# Reading a minibinder's interface with a Hyphomicrobiales carrier domain

We begin with a minibinder of 94 residues, modelled with two helices resting against its target, a carrier domain-containing protein from Hyphomicrobiales.

Target sequence: MGDLNADEAVLVKRLVEIIATEGLVHPQRLDPGASLEADLGLSLDDLTLIGNAVEREFDCDMVPDDEMEACRSVRQLVDLIVGRIAAKSASEPSQGGGFGKPPG

Starting design: LVRLKVNFDALSHHQRPIALIIIWQIFQHAKAIKIIERRIKRFKEIIEEIKKGAGGGSKEGKETIKTLENMIKQYREYMAEFKYYIKKKMALVN

Modelled complex:
């Protein structure tokens, strides 16, 4: 129905906190459909601080400024960042998953 | 703000992509520092305006000043962390 799994919900919650902190926006205003520029007044400078904080906290691949600037809504921005973090996790060497956990 | 002396010709083929990532990280943090400096300057200007106006003597005005001063303090801590991060990263590529 729209509920994220537990790992994604934690990640989205932290991303909302980062956006609110770096963008100087109350978290209550960060509706998924809210326009970053028109509704929230977020500037390119705000997006830079958001991207910097995400990179530092999650040690993810660089998020190019052009991709950040192409986002129009909170949902698009969150989805972009979640996708970058997920892509980094999938590309990291994990020894082929041969370290499957014992049942338990 | 930062000066880089990177000799890409001396780097091995394996080392070049890593060096480019580090350089990009340095530039992104330097950019963040400049943005934060502008925010601190703006907050200081707002504080001075409140002190010069009727708000400087009011309880509401004093509370706003305290809030802005706390935000400036947090930004100064961020800038110190970013400057240290840049220094460490520059040592890796210079």
């Amino acid at each position: 129905m729209g509920d994220l799994n537990a790992d994604e919900a934690v990640l989205v919650k932290r991303l909302v906190e980062i956006i609110a902190t770096e963008g100087l926006v109350h978290p209550q205003r960060l509706d998924p459909g809210a326009s970053l520029e028109a509704d929230l007044g977020l500037s390119l400078d705000d997006l830079t601080l958001i991207g910097n904080a995400v990179e530092r906290e999650f040690d993810c691949d660089m998020v190019p400024d052009d991709e950040m600037e192409a986002c129009r809504s909170v949902r698009q921005l969150v989805d972009l960042i979640v996708g970058r973090i997920a892509a980094k996790s999938a590309s990291e060497p994990s020894q082929g998953g041969g370290f499957g956990k014992p049942p338990g | 703000l930062v000066r880089l002396k990177v000799n890409f010709d001396a780097l091995s083929h394996h080392q070049r992509p890593i060096a480019l990532i580090i350089i990009w990280q340095i530039f992104q943090h330097a950019k963040a520092i400049k943005i934060i400096e502008r925010r601190i300057k703006r907050f200081k200007e707002i504080i001075e305006e409140i002190k010069k106006g009727a708000g400087g003597g009011s309880k509401e005005g004093k509370e706003t000043i305290k809030t802005l001063e706390n935000m400036i303090k947090q930004y100064r801590e961020y800038m110190a962390e970013f400057k240290y991060y840049i220094k460490k990263k520059m040592a890796l590529v210079n």

Every structure here is computed, and every effect on binding comes from a calculated assessment of the interface rather than an experiment.

Helix 1 of the binder makes most of the contact. Its Lys31, Arg38 and Arg39 form salt bridges with the target's Asp65, Asp45 and Asp46, respectively. Its Ile35 and Ile36 lie against target Leu49, while its Trp24 and Phe43 meet target Met62 and Leu24 at either end of the site. Helix 2 reaches target Arg56 through its Glu81 and Phe82.

We compare each mutant with the working design, meaning the best so far, and carry edits forward only when they improve on it.

## Helix 1 and the surface around target Leu49

The first mutant changes tryptophan 24 to phenylalanine and arginine 39 to tyrosine, both in helix 1. It scores below the working design. Binder Trp24 rests on target Met62, while binder Arg39 pairs with target Asp46, hydrogen-bonds to the backbone of target Glu22 and lies along target Leu24 and Leu49. The mutant cannot be placed reliably on the target. Either the smaller ring or the missing charge could be responsible.

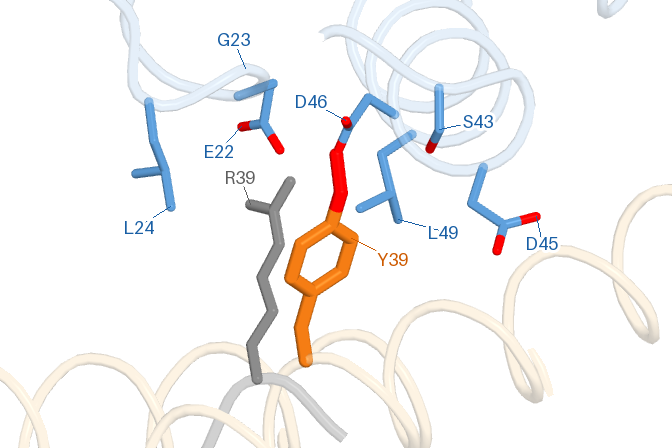
Arginine 39 to tyrosine, with the old side chain in gray, the new one in orange, and target residues including Glu22, Leu24 and Asp46 in blue. Dashes in these pictures mark polar contacts in a single prediction; a bond that most other predictions lack is treated as absent in the text.

Next come glutamine 25 to phenylalanine and isoleucine 35 to valine, again in helix 1. The pair is predicted to diminish binding. Binder Gln25 only grazes target Glu55, whereas binder Ile35 nestles among target Asp45, Thr48 and Leu49. Valine is a carbon shorter and may underfill that space, but no dependable pose emerges, and we cannot separate the edits.

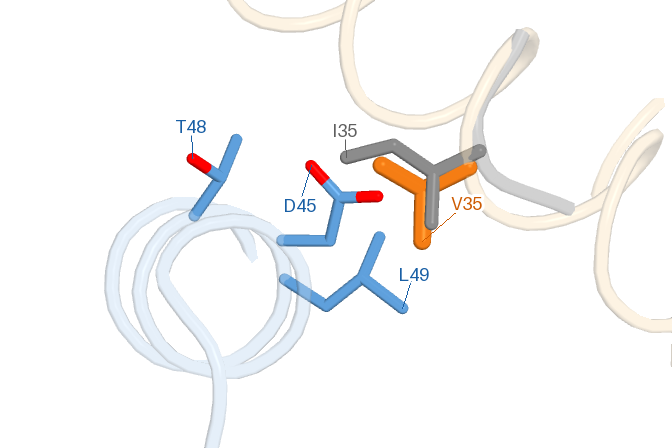
Isoleucine 35 to valine, overlaid on the earlier pose beside target Asp45, Thr48 and Leu49.

Now take isoleucine 46 to glutamate in helix 1, with arginine 76 to glutamate in helix 2. This mutant scores about level with the working design. Neither position keeps in contact with the target before or after, which probably explains why the added negative charge is tolerated. We leave both edits behind.

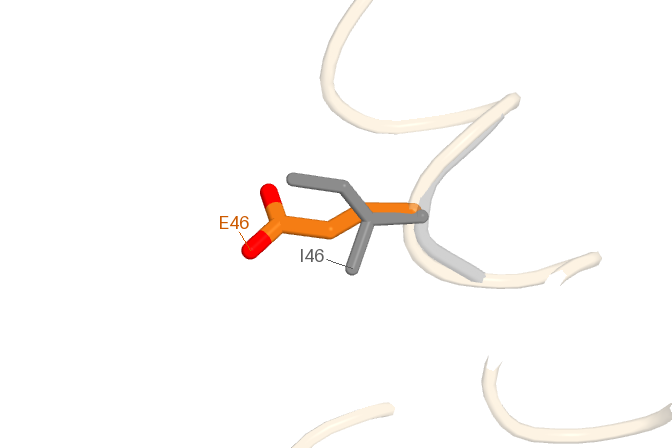
Isoleucine 46 to glutamate, with the old binder overlaid on the new pose and no target residue near enough to draw.

Another mutant combines isoleucine 35 to leucine with methionine 71 to isoleucine, and it is expected to hurt. In the binder's helix 2, Met71 merely brushes target Leu24. Leucine at 35 keeps isoleucine's volume but branches differently, so it may fit less well against target Asp45, Thr48 and Leu49. That remains a guess, since two things change and the mutant's placement is uncertain.

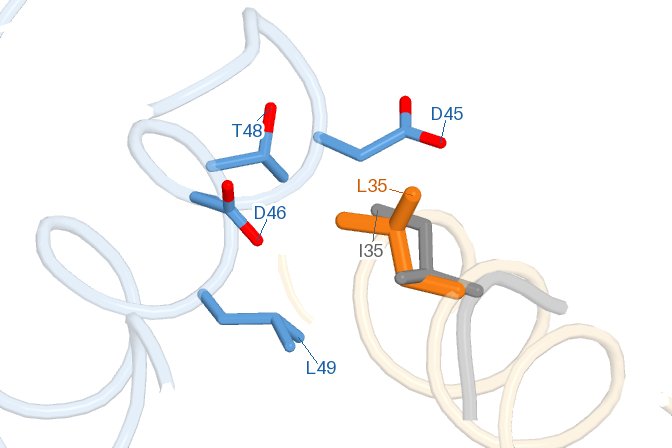
Isoleucine 35 to leucine, overlaid on the earlier pose near target Asp45, Asp46, Thr48 and Leu49.

A single edit in helix 1, lysine 31 to glutamine, is predicted to diminish binding. The lysine forms a salt bridge with target Asp65, and it both touches and hydrogen-bonds to target Thr48. With glutamine, the binder finds no convincing position. Glutamine can still donate hydrogen bonds, so charge or reach is the likely missing ingredient.

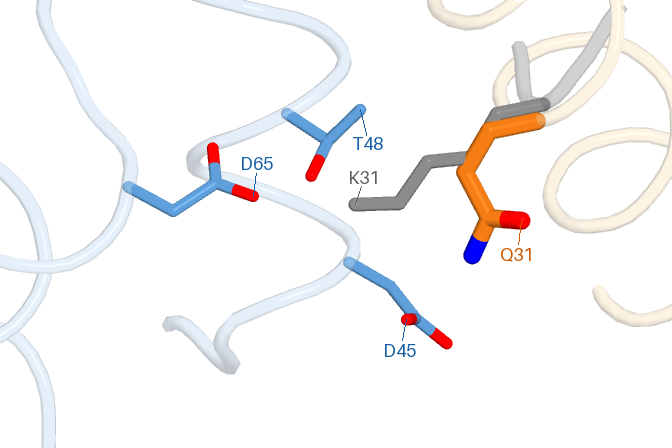
Lysine 31 to glutamine, with target Asp45, Thr48 and Asp65.

Next door, we change alanine 32 to tyrosine, and predicted binding hardly moves. The alanine makes only glancing contact with target Leu49 and Asn52. Tyrosine lies against target Thr48 and Asn52 and hydrogen-bonds to target Glu55. However, binder Lys31 loses its hydrogen bond to target Thr48, and binder Arg39 comes away from target Leu24. The gains and losses appear to cancel, and alanine stays.

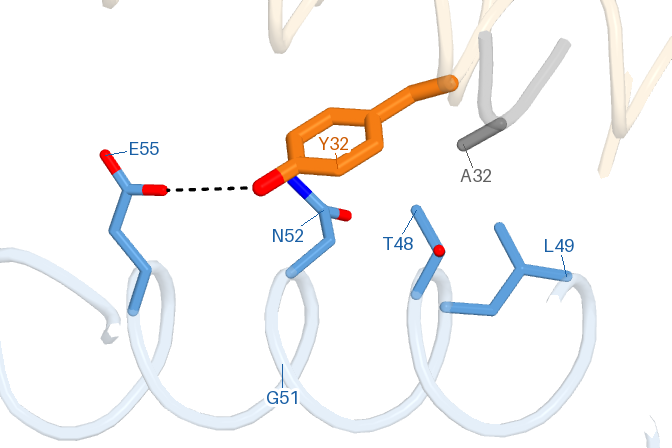
Alanine 32 to tyrosine among target Thr48, Leu49, Asn52 and Glu55.

## The flanks at target Asp61 and Glu22

Earlier along helix 1, we change isoleucine 21 to lysine. This edit is predicted to boost binding. The isoleucine has no lasting contact with the target, but lysine reaches Asp61 in a target loop and forms a salt bridge. The binder also shifts, and its Gln28 gains a backbone hydrogen bond with target Asn52. The new charge pair plausibly secures this end of the helix. Lys21 joins the working design.

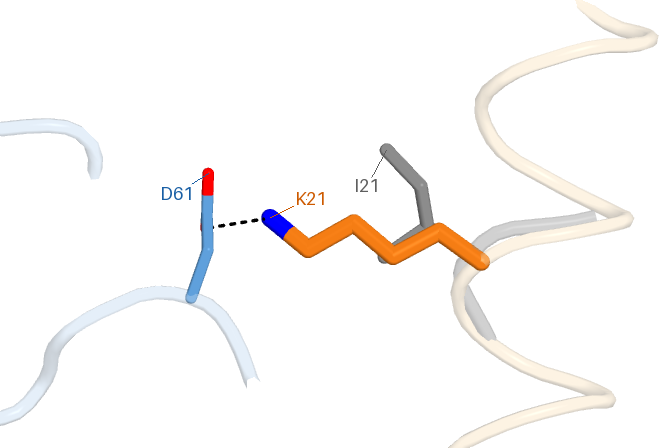
Isoleucine 21 to lysine beside target Asp61, with the old binder overlaid on the new pose.

On that background, arginine 39 to alanine scores far below the working design. A methyl group cannot replace the salt bridge to target Asp46, the hydrogen bond to the target's Glu22 backbone or the contact with target Leu24, and no trustworthy pose remains. Because this edit comes alone, we can infer that the arginine is an anchor.

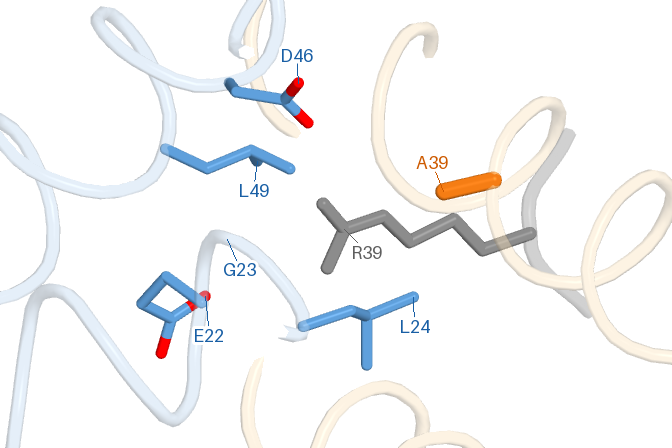
Arginine 39 to alanine, with target Glu22, Leu24, Asp46 and Leu49.

One turn back on the helix, isoleucine 36 to tyrosine is expected to help. Like isoleucine, tyrosine sits against target Leu49, and it adds a hydrogen bond to target Glu22. A ring with a polar tip seems well suited to a greasy patch bordered by an acid. Elsewhere, binder Trp24 gains contact with target Pro64, and binder His29 and Ala32 engage target Asn52, although binder Gln25 loses a hydrogen bond to target Glu55. We carry Tyr36 forward.

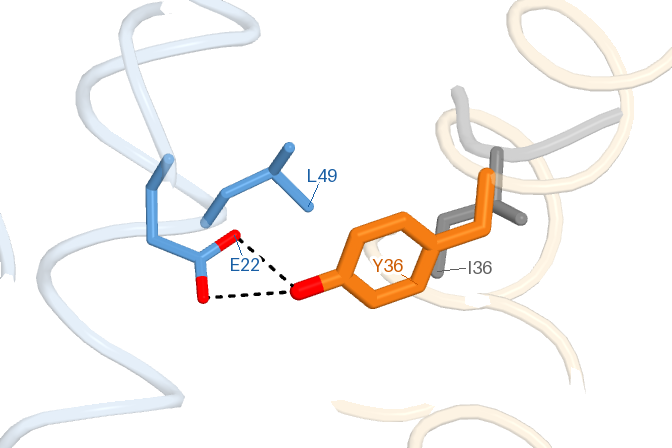
Isoleucine 36 to tyrosine, with target Glu22 and Leu49.

## Around target Asn52, Glu55 and Met62

Over in helix 2, lysine 89 to histidine scores below the working design. The lysine forms a salt bridge with target Glu55, whereas histidine, shorter and mostly uncharged, holds no steady contact. Binder Gln28 and Ala32 also lose their contacts with target Asn52, so the cost may extend beyond the charge pair.

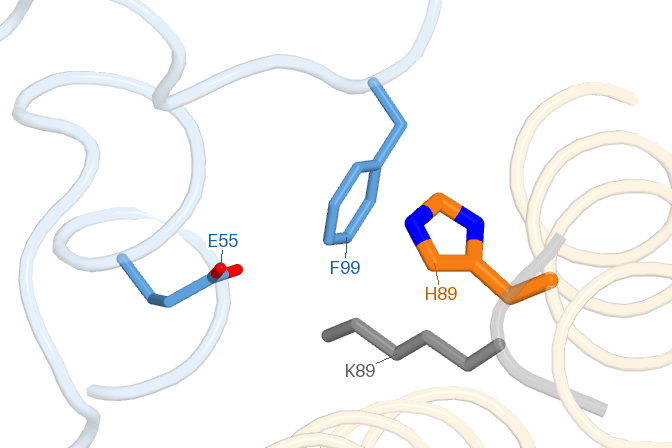
Lysine 89 to histidine, with target Glu55 and Phe99.

Back in helix 1, histidine 29 to glutamate is predicted to diminish binding sharply. The histidine hydrogen-bonds to target Asn52. Glutamate instead puts a negative charge close to target Glu55, and repulsion is the natural explanation. The nearby loop is affected too, as binder Trp24 and Gln25 let go of target Pro64 and Met62, respectively.

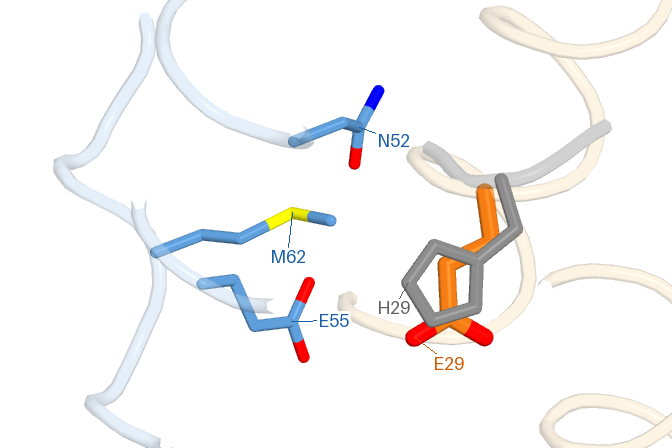
Histidine 29 to glutamate near target Asn52, Glu55 and Met62.

What about tyrosine 75 to isoleucine, in helix 2? It is expected to hurt badly. The tyrosine only skims target Leu24, and isoleucine makes no consistent contact, so the direct contacts do not explain so large an effect. Binder Gln25 loses target Met62, and binder His29 and Ala32 lose target Asn52. Perhaps the tyrosine helps hold the binder's helices in position.

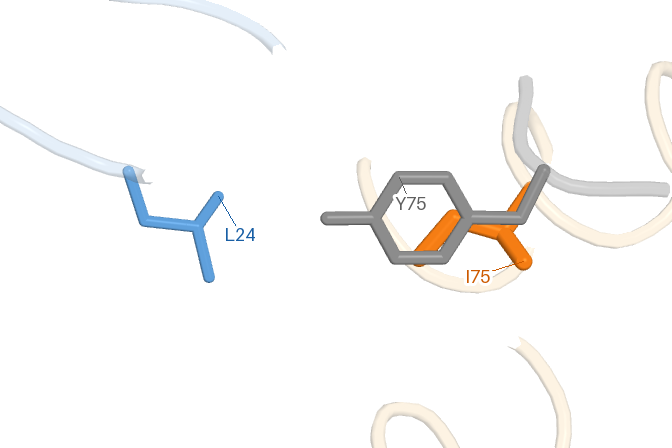
Tyrosine 75 to isoleucine, with target Leu24.

The next mutant edits both helices, taking isoleucine 35 to glutamate and phenylalanine 82 to arginine. It scores far below the working design and has no reliable pose. Glutamate would replace hydrophobic contact with an acid beside target Asp45. In the working design, binder Phe82 leans on target Asn52, and arginine there might be repelled by target Arg56. Either edit could account for the drop.

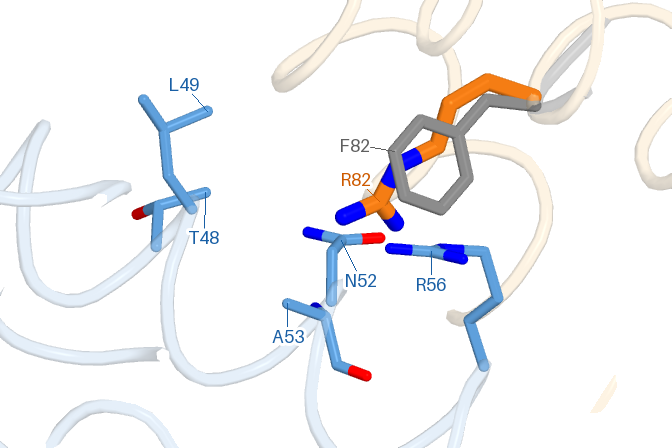
Phenylalanine 82 to arginine, overlaid on the earlier pose near target Leu49, Asn52 and Arg56.

Changing glutamine 25 to lysine, in helix 1, leaves predicted binding essentially unchanged. The glutamine touches target Met62, while lysine turns to target Glu55 and forms a salt bridge. Binder Arg39 gains contact with target Leu49, but binder Lys89 loses its own bridge to that same glutamate. One lysine seems simply to stand in for another, and we keep Gln25.

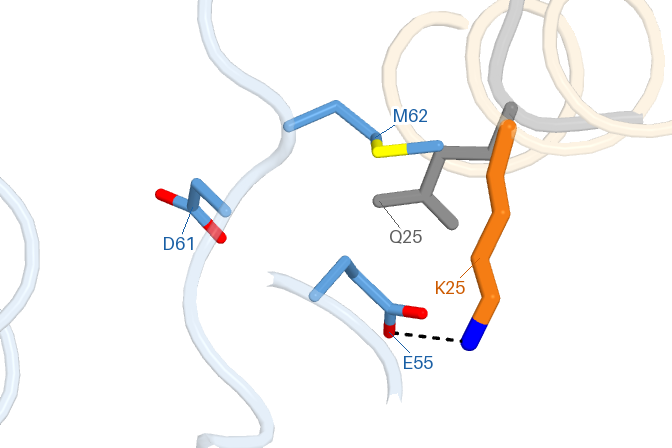
Glutamine 25 to lysine, with target Glu55, Asp61 and Met62.

A turn further on, glutamine 28 to leucine is expected to hurt. Both side chains touch target Met62, but with leucine the pose shifts and the backbone hydrogen bond with target Asn52 disappears. Binder Trp24, Gln25 and Ala32 also lose their respective contacts with target Pro64, Met62 and Asn52. The polar glutamine may help seat this whole stretch.

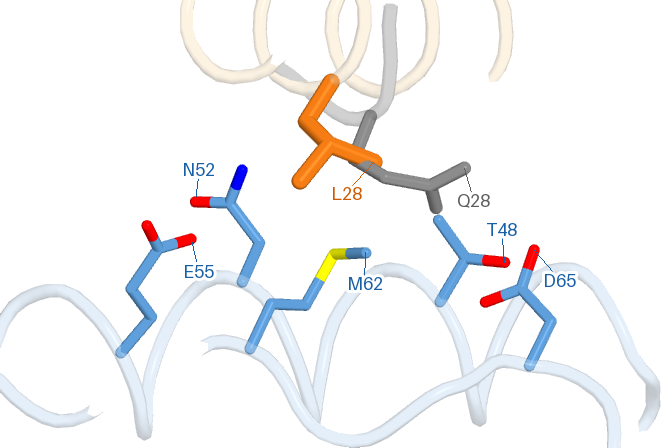
Glutamine 28 to leucine among target Asn52, Met62 and Asp65.

## Along the target helix from Asp46 to Arg56

We return to arginine 39 to tyrosine, this time alone. The mutant scores far below the working design and cannot be docked with confidence. Tyrosine offers bulk and a hydroxyl, but no positive charge for target Asp46. Together with the alanine result, this suggests that the site depends on arginine's charge and its reach to the target's Glu22 backbone.

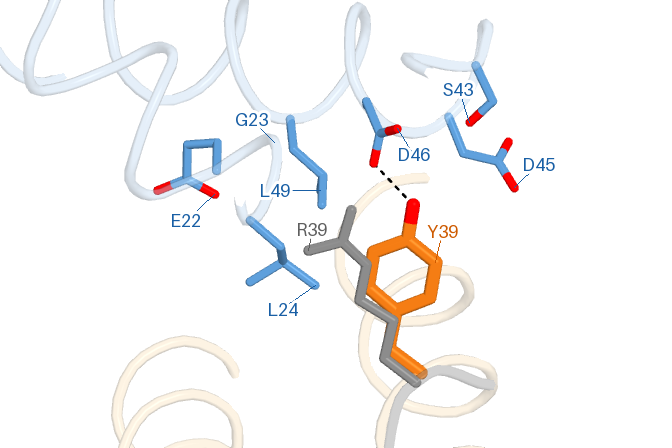
Arginine 39 to tyrosine, with target Glu22, Leu24, Asp46 and Leu49.

In the middle of helix 1, alanine 32 to valine is predicted to diminish binding. Valine keeps alanine's contact with target Asn52 and adds target Leu49, which binder Arg39 also gains. Yet binder Trp24 and Gln25 lose target Pro64 and Met62, and binder Gln28 loses its backbone hydrogen bond with target Asn52. Size alone is an unlikely cause, since the earlier design tolerates tyrosine here. Valine's branching close to the backbone may sit awkwardly in this helix.

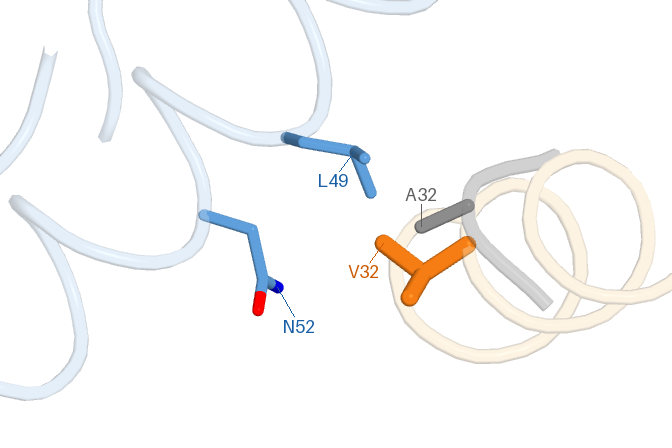
Alanine 32 to valine, with target Leu49 and Asn52.

In helix 2, we pair phenylalanine 82 to asparagine with tyrosine 85 to lysine. This mutant scores above the working design. Position 82 trades packing against target Asn52 for a hydrogen bond to it, and position 85 leaves target Arg56 for a salt bridge with target Glu55. Binder His29 and Arg39 gain contact with target Met62 and Leu49, respectively. Meanwhile, binder Gln28 and His29 give up their hydrogen bonds with target Asn52, and binder Lys89 gives up its salt bridge. The new residues seem to take over those polar partners, though neither can be credited alone. We keep both.

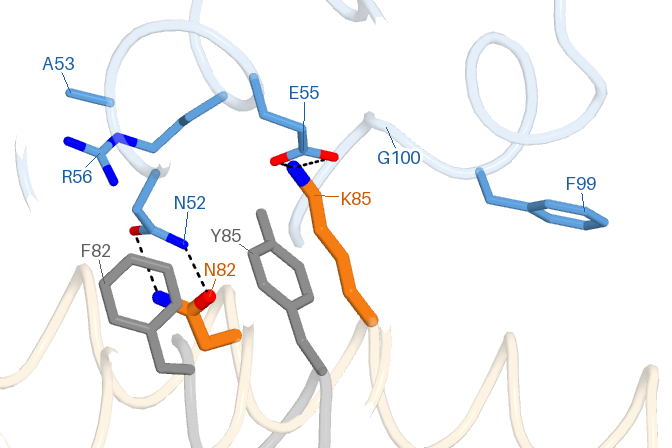
Phenylalanine 82 to asparagine and tyrosine 85 to lysine, near target Asn52, Glu55 and Arg56.

## The whole interface

The best design overall carries Lys21, Tyr36, Asn82 and Lys85. It scores far above the starting design, and its interface is predicted with confidence.

Final design: LVRLKVNFDALSHHQRPIALKIIWQIFQHAKAIKIYERRIKRFKEIIEEIKKGAGGGSKEGKETIKTLENMIKQYREYMAENKYKIKKKMALVN

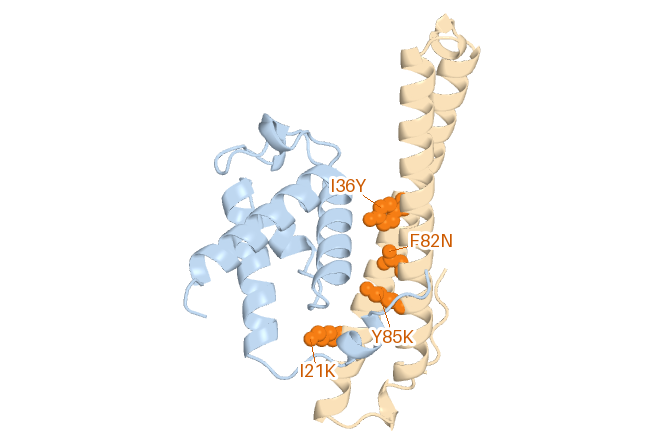
The final complex, with the target in pale blue, the binder in pale orange and side chains that differ from the start as orange spheres.

So what does this target want? The predictions favor a helix that covers its hydrophobic patches and meets the surrounding acids with positive charge. On the binder, that means arginine at 39 for target Asp46, lysine at 31 for target Asp65 and lysine at 21 for target Asp61. Binder Arg38 and Phe43 also meet target Asp45 and Leu24, though no mutant tests them.

Over target Leu49, the predictions favor tyrosine at binder position 36, where it also reaches target Glu22. Binder Ile35 and Trp24 look worth keeping for their hydrophobic contacts, although that evidence comes from paired edits. In helix 2, the favored combination is asparagine at 82 for target Asn52 with lysine at 85 for target Glu55, while tyrosine stays at 75.

The predictions disfavor removing the binder's charge at 31 or 39, placing an acid at 29, or using leucine at 28 or valine at 32. They also show no clear reward for a new contact that displaces comparable ones nearby, so judge each edit by what happens across the whole interface.